Designing a minibinder for a t-SNARE coiled-coil protein

The target is a t-SNARE coiled-coil homology domain-containing protein from Geotoga petraea.

Target sequence: MKITNLNTSTEDMTAVSEEQSAGIQEINSNIEDISKNIENISAQLKEGSTLVNAQAQASQQVSASAEELSASAESLNELVKKFKTK

Starting binder: SEEELLKEILKANKKDSKKLKTIKSIAKEIKKQAEEQIEEDPEVADDAEAIIENADNIIDIAEASVKRIDKSDKKIEELLASS

This is the structural model for those sequences.
């Protein structure tokens, strides 16, 4: 295994980890905005609709997946750090 | 060992790629529901169109993320194959 190829792959893994963290923050921001829009729609219709409820459930699923992905990205970052210190 | 660490990174990346594909799928569902909302309740069109825009952003981010992971995984697999 060439040191040059290892260093390039380590830099790529670090970039992926950093871009994942940034992307997850953007996804969280977009889902928060969606949640506000759902609340506005619910208030304007003055009663829950099947579509409003489905949108709220889907929004909660994305938020939960984003939290799991954030934890996984932190774990990946720690794995990459272990690789760098060897 | 380096081989074990690289395999652990691949395992985590595949799990993340799967979650990102799930996020993309759910964001597509949210977009479709918002399009139906506009048709059923035109008075909430502004909020529903904002949902569509934000869902499209989520889809684009998830897609780009999967592509970056796939590219990194190919390089890691090459390192493992050469060891």
């Amino acid at each position: 295994m060439k040191i040059t190829n290892l260093n390039t792959s380590t830099e790529d893994m670090t970039a992926v980890s950093e871009e994942q963290s940034a992307g997850i923050q953007e996804i969280n921001s977009n889902i928060e905005d969606i949640s506000k829009n759902i609340e506005n729609i619910s208030a304007q219709l003055k009663e829950g609709s099947t579509l409003v409820n489905a949108q709220a459930q889907a929004s909660q699923q994305v938020s939960a997946s984003a939290e799991e992905l954030s934890a996984s990205a932190e774990s990946l970052n720690e794995l990459v750090k272990k690789f760098k210190t060897k | 060992s380096e081989e074990e660490l690289l395999k652990e990174i691949l395992k985590a990346n595949k799990k993340d790629s799967k979650k990102l594909k799930t996020i993309k799928s759910i964001a597509k569902e949210i977009k479709k529901q918002a399009e139906e909302q506009i048709e059923e309740d035109p008075e909430v069109a502004d909020d529903a169109e904002a949902i569509i825009e934000n869902a499209d952003n989520i889809i684009d981010i998830a897609e780009a993320s999967v592509k970056r992971i796939d590219k990194s995984d190919k390089k890691i697999e090459e390192l493992l194959a050469s060891s």

Every structure and binding outcome here is computed, not measured.

Trial 1. Problem: Does the binder bind better with L to M at position 6 and A to L at position 34? Solution: No, the prediction is far worse. Originally, binder L6 rests against target F83 and binder A34 grazes target Q55. The variant cannot be placed reliably, so contacts offer no explanation. The starting design remains the current lead.

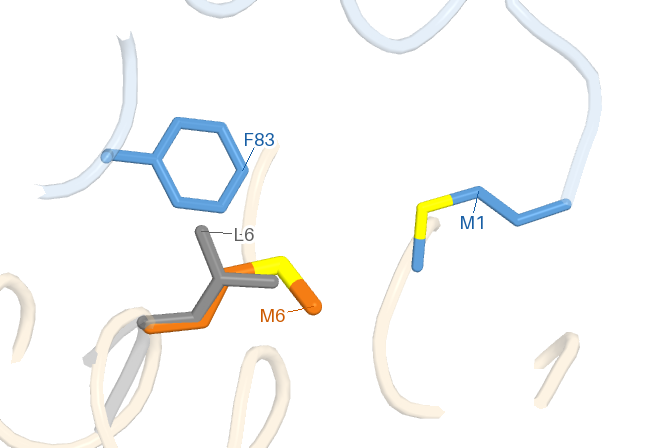
L to M at position 6, overlaid on the earlier pose near target M1 and F83, with the old side chain gray, the new orange and target residues blue. Throughout, dashed lines are the polar contacts of just the one model drawn; the description keeps to bonds found in a majority of the models.

Trial 2. Problem: What happens to binding with K to A at position 11, N to H at position 13 and S to N at position 82? Solution: Predicted binding improves. Binder H13 packs against target L76, which N13 only brushed, perhaps because a ring covers leucine better. Position 11 still makes no steady contact, and binder N82 just reaches target K2. No substitution is isolated, and all three are carried forward.

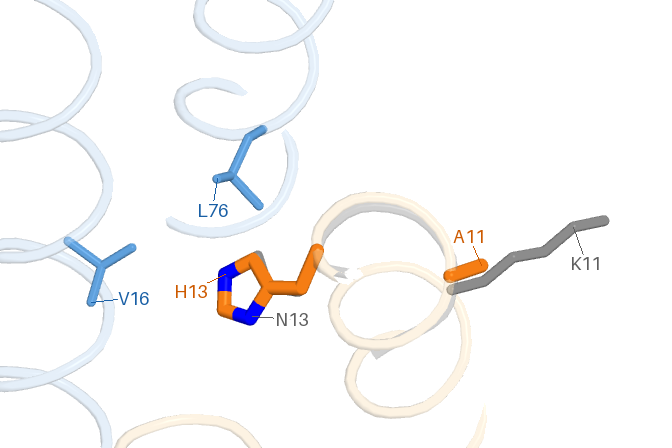
N to H at position 13 and K to A at position 11, with target V16 and L76.

Trial 3. Problem: Is E to H at position 2, with D to K at position 16 and Q to S at position 33, a gain or a loss? Solution: Seemingly a large loss in predicted binding. Binder position 2 moves from target F83 to M13, suggesting a shifted pose. Binder K16 lacks aspartate's hydrogen bond to target S72, and the shorter S33 hydrogen-bonds to target Q55 but leaves L51 and A54. The current lead stands.

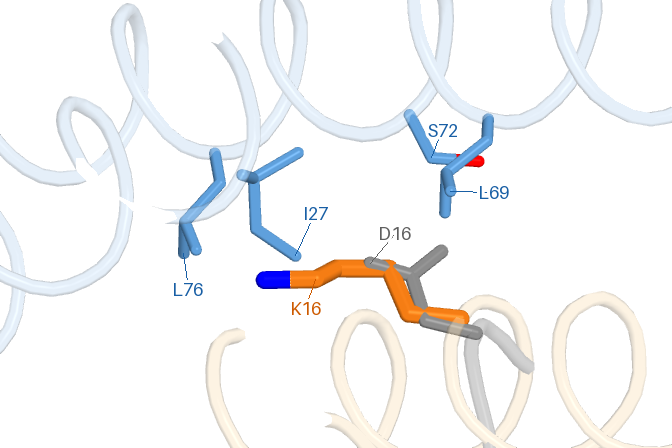
D to K at position 16, with the old binder overlaid on the new pose, near target L69 and S72.

Trial 4. Problem: Are I to V at position 30 and Q to Y at position 33 positive, negative or null for affinity? Solution: Null, by the prediction. Binder V30 keeps target I34 and A58, though a backbone hydrogen bond to Q55 disappears. Binder Y33 keeps target A54 and Q55, while binder E40 picks up the L51 contact. Coverage seems largely preserved, and neither substitution is kept.

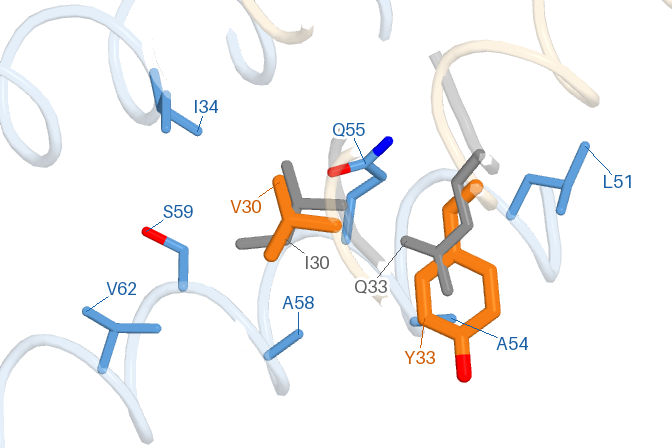
I to V at position 30 and Q to Y at position 33, with target I34, A54, Q55 and A58.

Trial 5. Problem: Does the binder bind better with K to I at position 19? Solution: Yes, it is predicted to. Binder K19 forms a salt bridge with target E68 and touches L69. Isoleucine gives up the bridge, still packs on both and adds target S65. Hydrophobic packing here plausibly outweighs a charge pair that competes with water. This becomes the current lead.

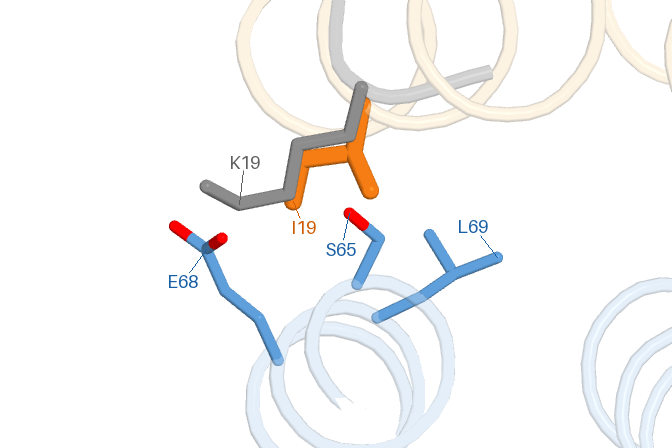
K to I at position 19, with target S65, E68 and L69.

Trial 6. Problem: What happens to binding with E to K at position 2 and D to N at position 16? Solution: Predicted binding improves. Binder K2 keeps target F83, adds K86 and hydrogen-bonds to the backbone of both; its positive charge may suit the end of the target's helix. Binder N16 keeps target L69 and the S72 hydrogen bond, losing one to Q20. Either change could be responsible, and both join the current lead.

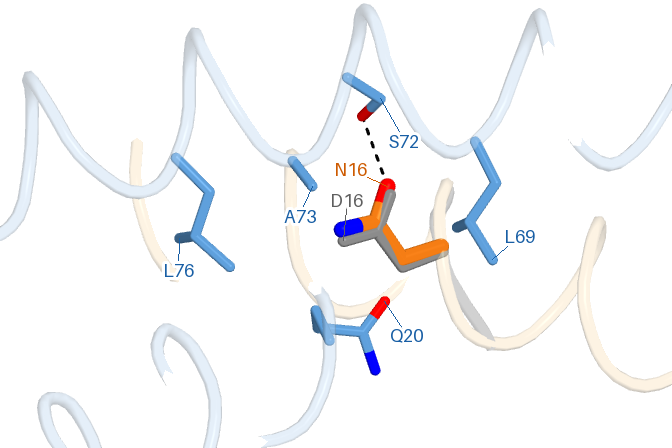
D to N at position 16, with target Q20, L69 and S72.

Trial 7. Problem: Is H to N at position 13, with I to K at position 19 and I to V at position 26, a gain or a loss? Solution: A large predicted loss. Binder N13 leaves target V16 and scarcely reaches L76, while binder K19 loses target S65. Binder V26 retains target A58, Q61 and V62. Undoing earlier packing may explain the drop, though the smaller valine could contribute. None is kept.

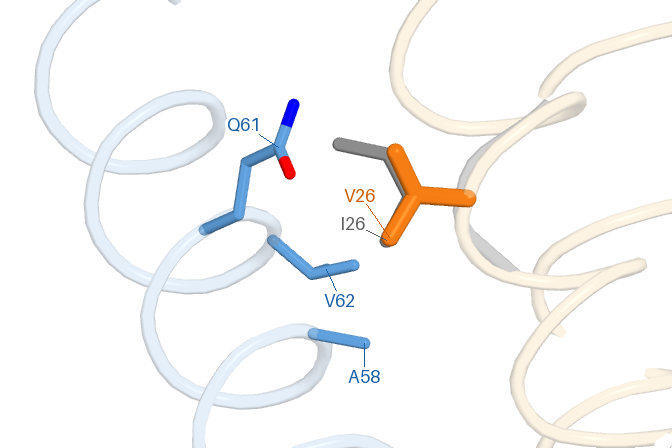
I to V at position 26, with target A58, Q61 and V62.

Trial 8. Problem: Is I to F at position 9 positive, negative or null for affinity? Solution: Negative, the prediction indicates. Binder I9 nestles among target M13, L76, L79, V80 and F83. Phenylalanine loses F83, and binder H13 loses target V16. A flat, bulky ring apparently fits this hydrophobic cluster less well. I9 stays.

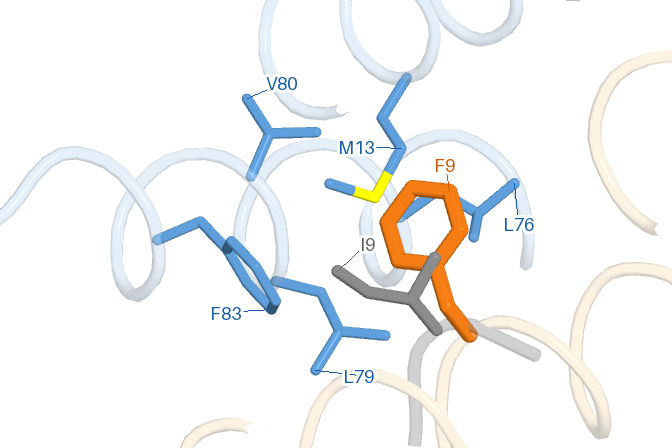
I to F at position 9, with target M13, L76, L79, V80 and F83.

Trial 9. Problem: Does the binder bind better with N to S at position 54? Solution: No, it is predicted to bind about the same. Both side chains lie against target N30 and I34, so a smaller polar residue seems sufficient. The current lead keeps N54.

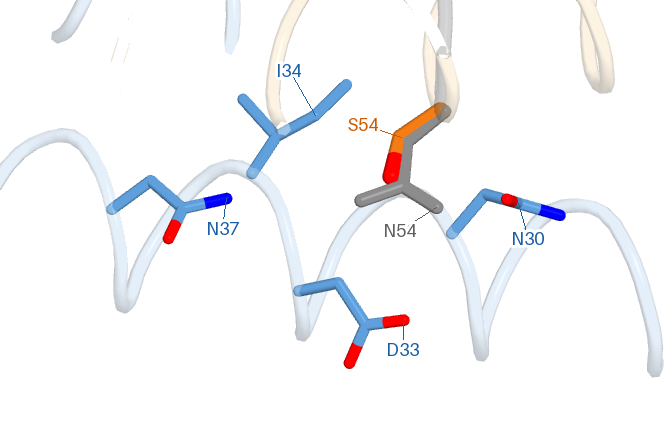
N to S at position 54, with target N30 and I34.

Trial 10. Problem: What happens to binding with A to K at position 50? Solution: Predicted binding stays level. Binder A50 hardly reaches target N37, whereas lysine lies against it. Extra contact with this polar residue apparently adds little, and A50 stays.

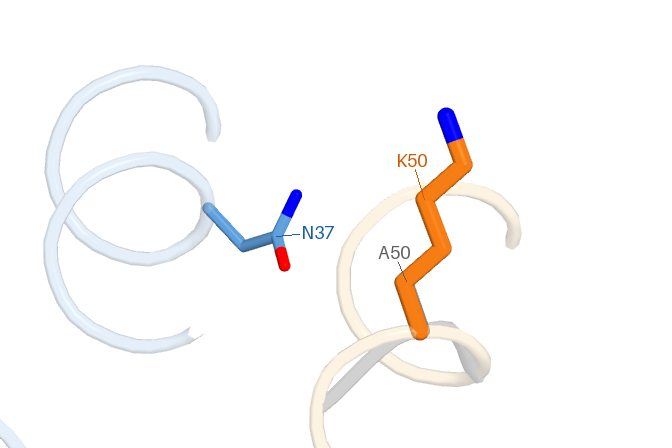
A to K at position 50, with target N37.

Trial 11. Problem: Is I to Y at position 30, with N to P at position 54 and I to W at position 69, a gain or a loss? Solution: Seemingly a large loss in computed binding. Binder Y30 adds target I31 and S59, P54 adds target D33, and W69 packs on target V16, Q20 and L76. Yet binder I9 loses target F83. Proline may disrupt the binder's second helix, or the large rings may crowd the interface. All are dropped.

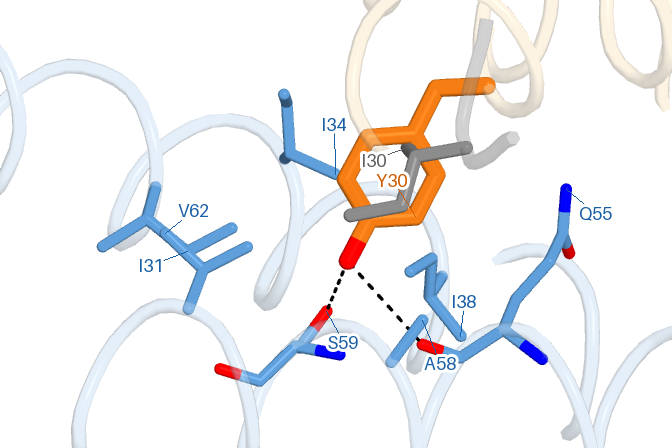
I to Y at position 30, with target I31, I34, Q55, A58 and S59.

Trial 12. Problem: Are E to I at position 43 and A to M at position 48 positive, negative or null for affinity? Solution: Strongly negative, by the prediction. In the binder's loop, E43 touches target Q44 and shares a backbone hydrogen bond with it; I43 does neither. Binder M48 packs on target I41 and Q55, but binder D41 loses target L45. The loop may be displaced. Neither substitution is kept.

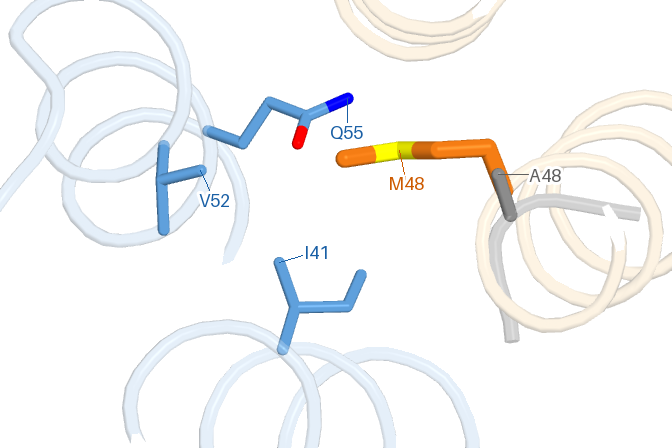
A to M at position 48, with target I41 and Q55.

Trial 13. Problem: Does the binder bind better with L to E at position 79? Solution: No, the prediction is about the same. Binder L79 touches target N5, L6 and S9, while glutamate keeps only L6. This end of the binder's second helix probably contributes little. L79 stays.

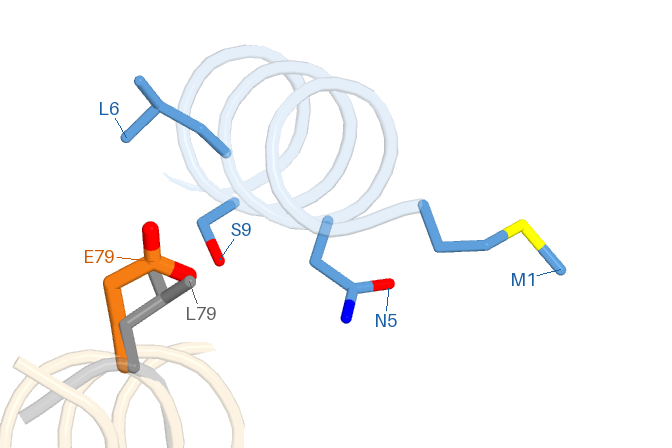
L to E at position 79, with target N5, L6 and S9.

Trial 14. Problem: What happens to binding with I to L at position 9? Solution: Predicted binding deteriorates. Leucine keeps target M13 and L79 but loses L76, V80 and F83. It matches isoleucine in size and branches differently, so, as with phenylalanine, shape seems to matter. I9 stays.

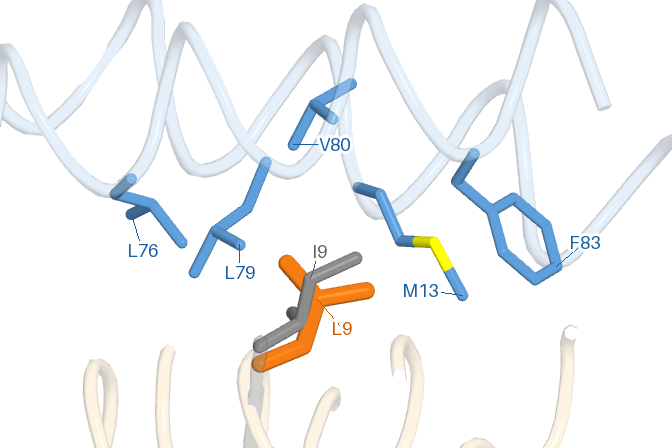
I to L at position 9, with target M13, L76, L79, V80 and F83.

Trial 15. Problem: Is E to N at position 8, with V to S at position 44, a gain or a loss? Solution: A large predicted loss. Binder position 8 touches target L79 either way. Binder V44 packs on target I41, Q44 and L45, whereas serine keeps only I41. Losing this hydrophobic anchor is the likelier cause, though it is not tested alone. The current lead stands.

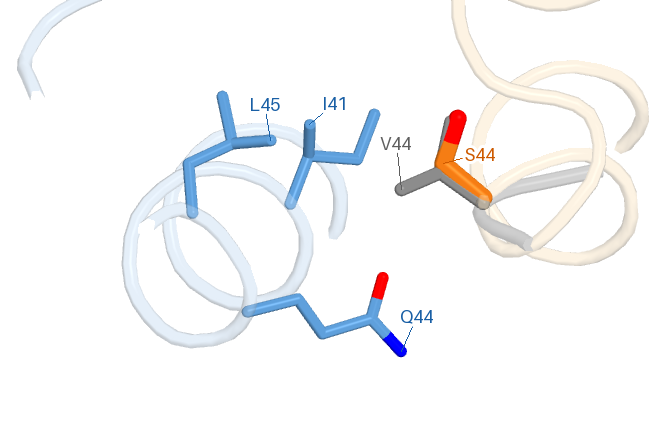
V to S at position 44, with target I41, Q44 and L45.

Trial 16. Problem: Are L to Y at position 5, I to T at position 19 and D to M at position 41 positive, negative or null for affinity? Solution: Strongly negative, the prediction indicates. Binder Y5 adds target K86 to K82 and F83, and binder M41 keeps target L45. The smaller, more polar T19 loses target E68. That fits a preference for isoleucine there, but the blame cannot be divided. None is kept.

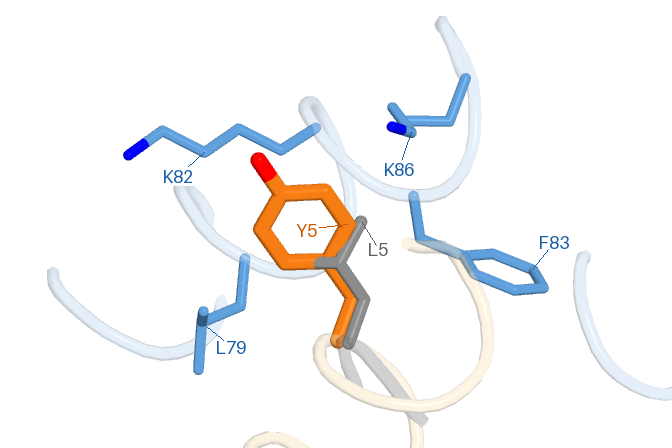
L to Y at position 5, with target K82, F83 and K86.

Trial 17. Problem: Does the binder bind better with A to V at position 50, A to G at position 55 and I to V at position 76? Solution: No, the prediction is worse. Binder V50 packs on target N37, while binder D47 loses its hydrogen bond to that residue. Position 55 still grazes target I34, and position 76 still meets target M13. Glycine may loosen the helix, or V76 may cover M13 less fully. All are dropped.

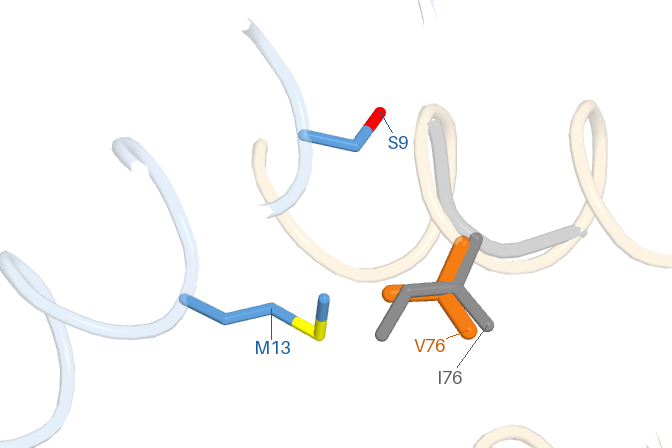
I to V at position 76, with target S9 and M13.

Trial 18. Problem: What happens to binding with E to S at position 43 and I to V at position 76? Solution: Predicted binding deteriorates. Binder S43 keeps the backbone hydrogen bond to target Q44 but no longer packs against it. Binder V76 still touches target M13. Its presence in this loss and the previous one casts suspicion on it without isolating it. Neither substitution is kept.

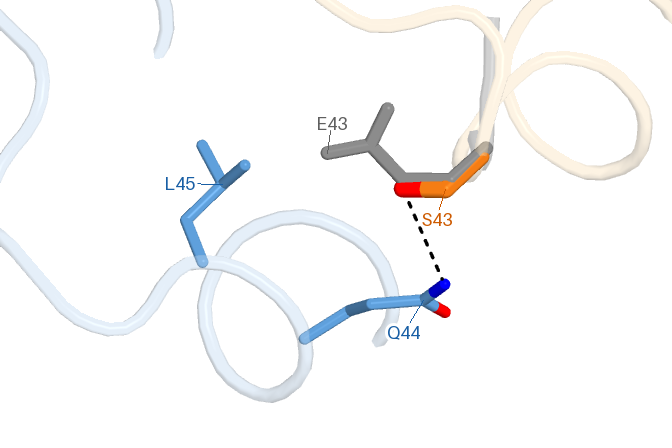
E to S at position 43, with target Q44 and L45.

Trial 19. Problem: Is A to M at position 50 a gain or a loss? Solution: Seemingly neither; predicted binding is a wash. Methionine, like lysine, makes fuller contact with target N37 than alanine does, without apparent benefit. A50 stays.

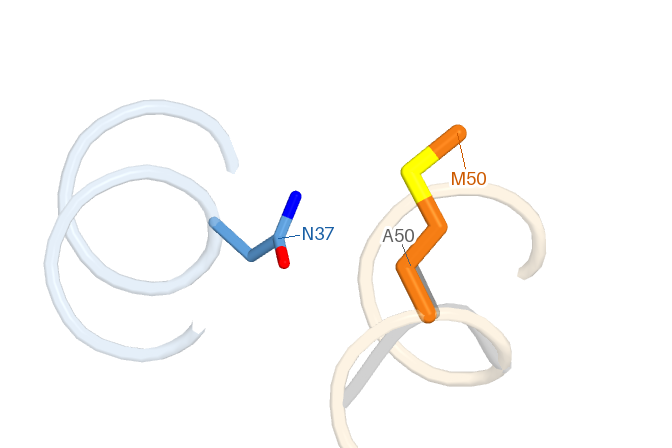
A to M at position 50, with target N37.

The best design combines the substitutions of trials 2, 5 and 6, and is predicted to bind far better than the starting binder.

Final binder: SKEELLKEILAAHKKNSKILKTIKSIAKEIKKQAEEQIEEDPEVADDAEAIIENADNIIDIAEASVKRIDKSDKKIEELLANS

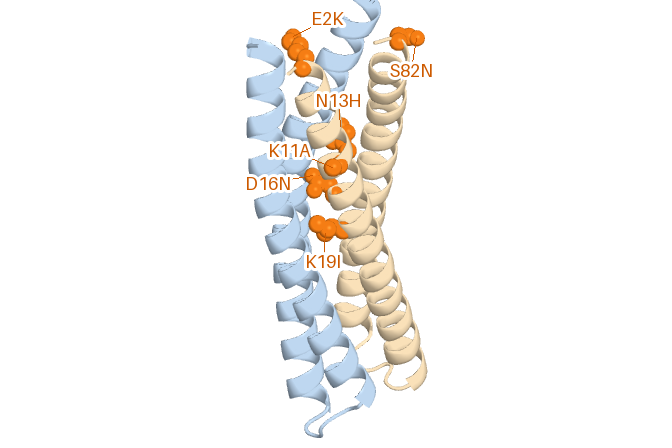
The final complex, with the target pale blue, the binder pale orange and side chains that differ from the start as orange spheres.

The predictions favor well-fitted hydrophobic side chains along the target's helices. The clearest cases are binder I9, among target M13, L76, L79, V80 and F83, and binder I19, against target S65, E68 and L69. Evidence from combined substitutions also supports binder V44 against target I41 and L45, and I76 against target M13. Binder I23, I51, I58 and I61 extend the packing but are untested.

Around this core, the favored design has binder H13 over target V16 and L76, neutral N16 hydrogen-bonding to target S72, positive K2 at the target's C-terminus, and E43 against target Q44. Binder positions 50, 54 and 79 tolerate some variation without predicted gain.

The predictions argue against leucine or phenylalanine at binder position 9 and, less directly, against polar residues at 19 or 44 and proline or glycine within the second helix. They reward a close fit more than added bulk or extra contacts.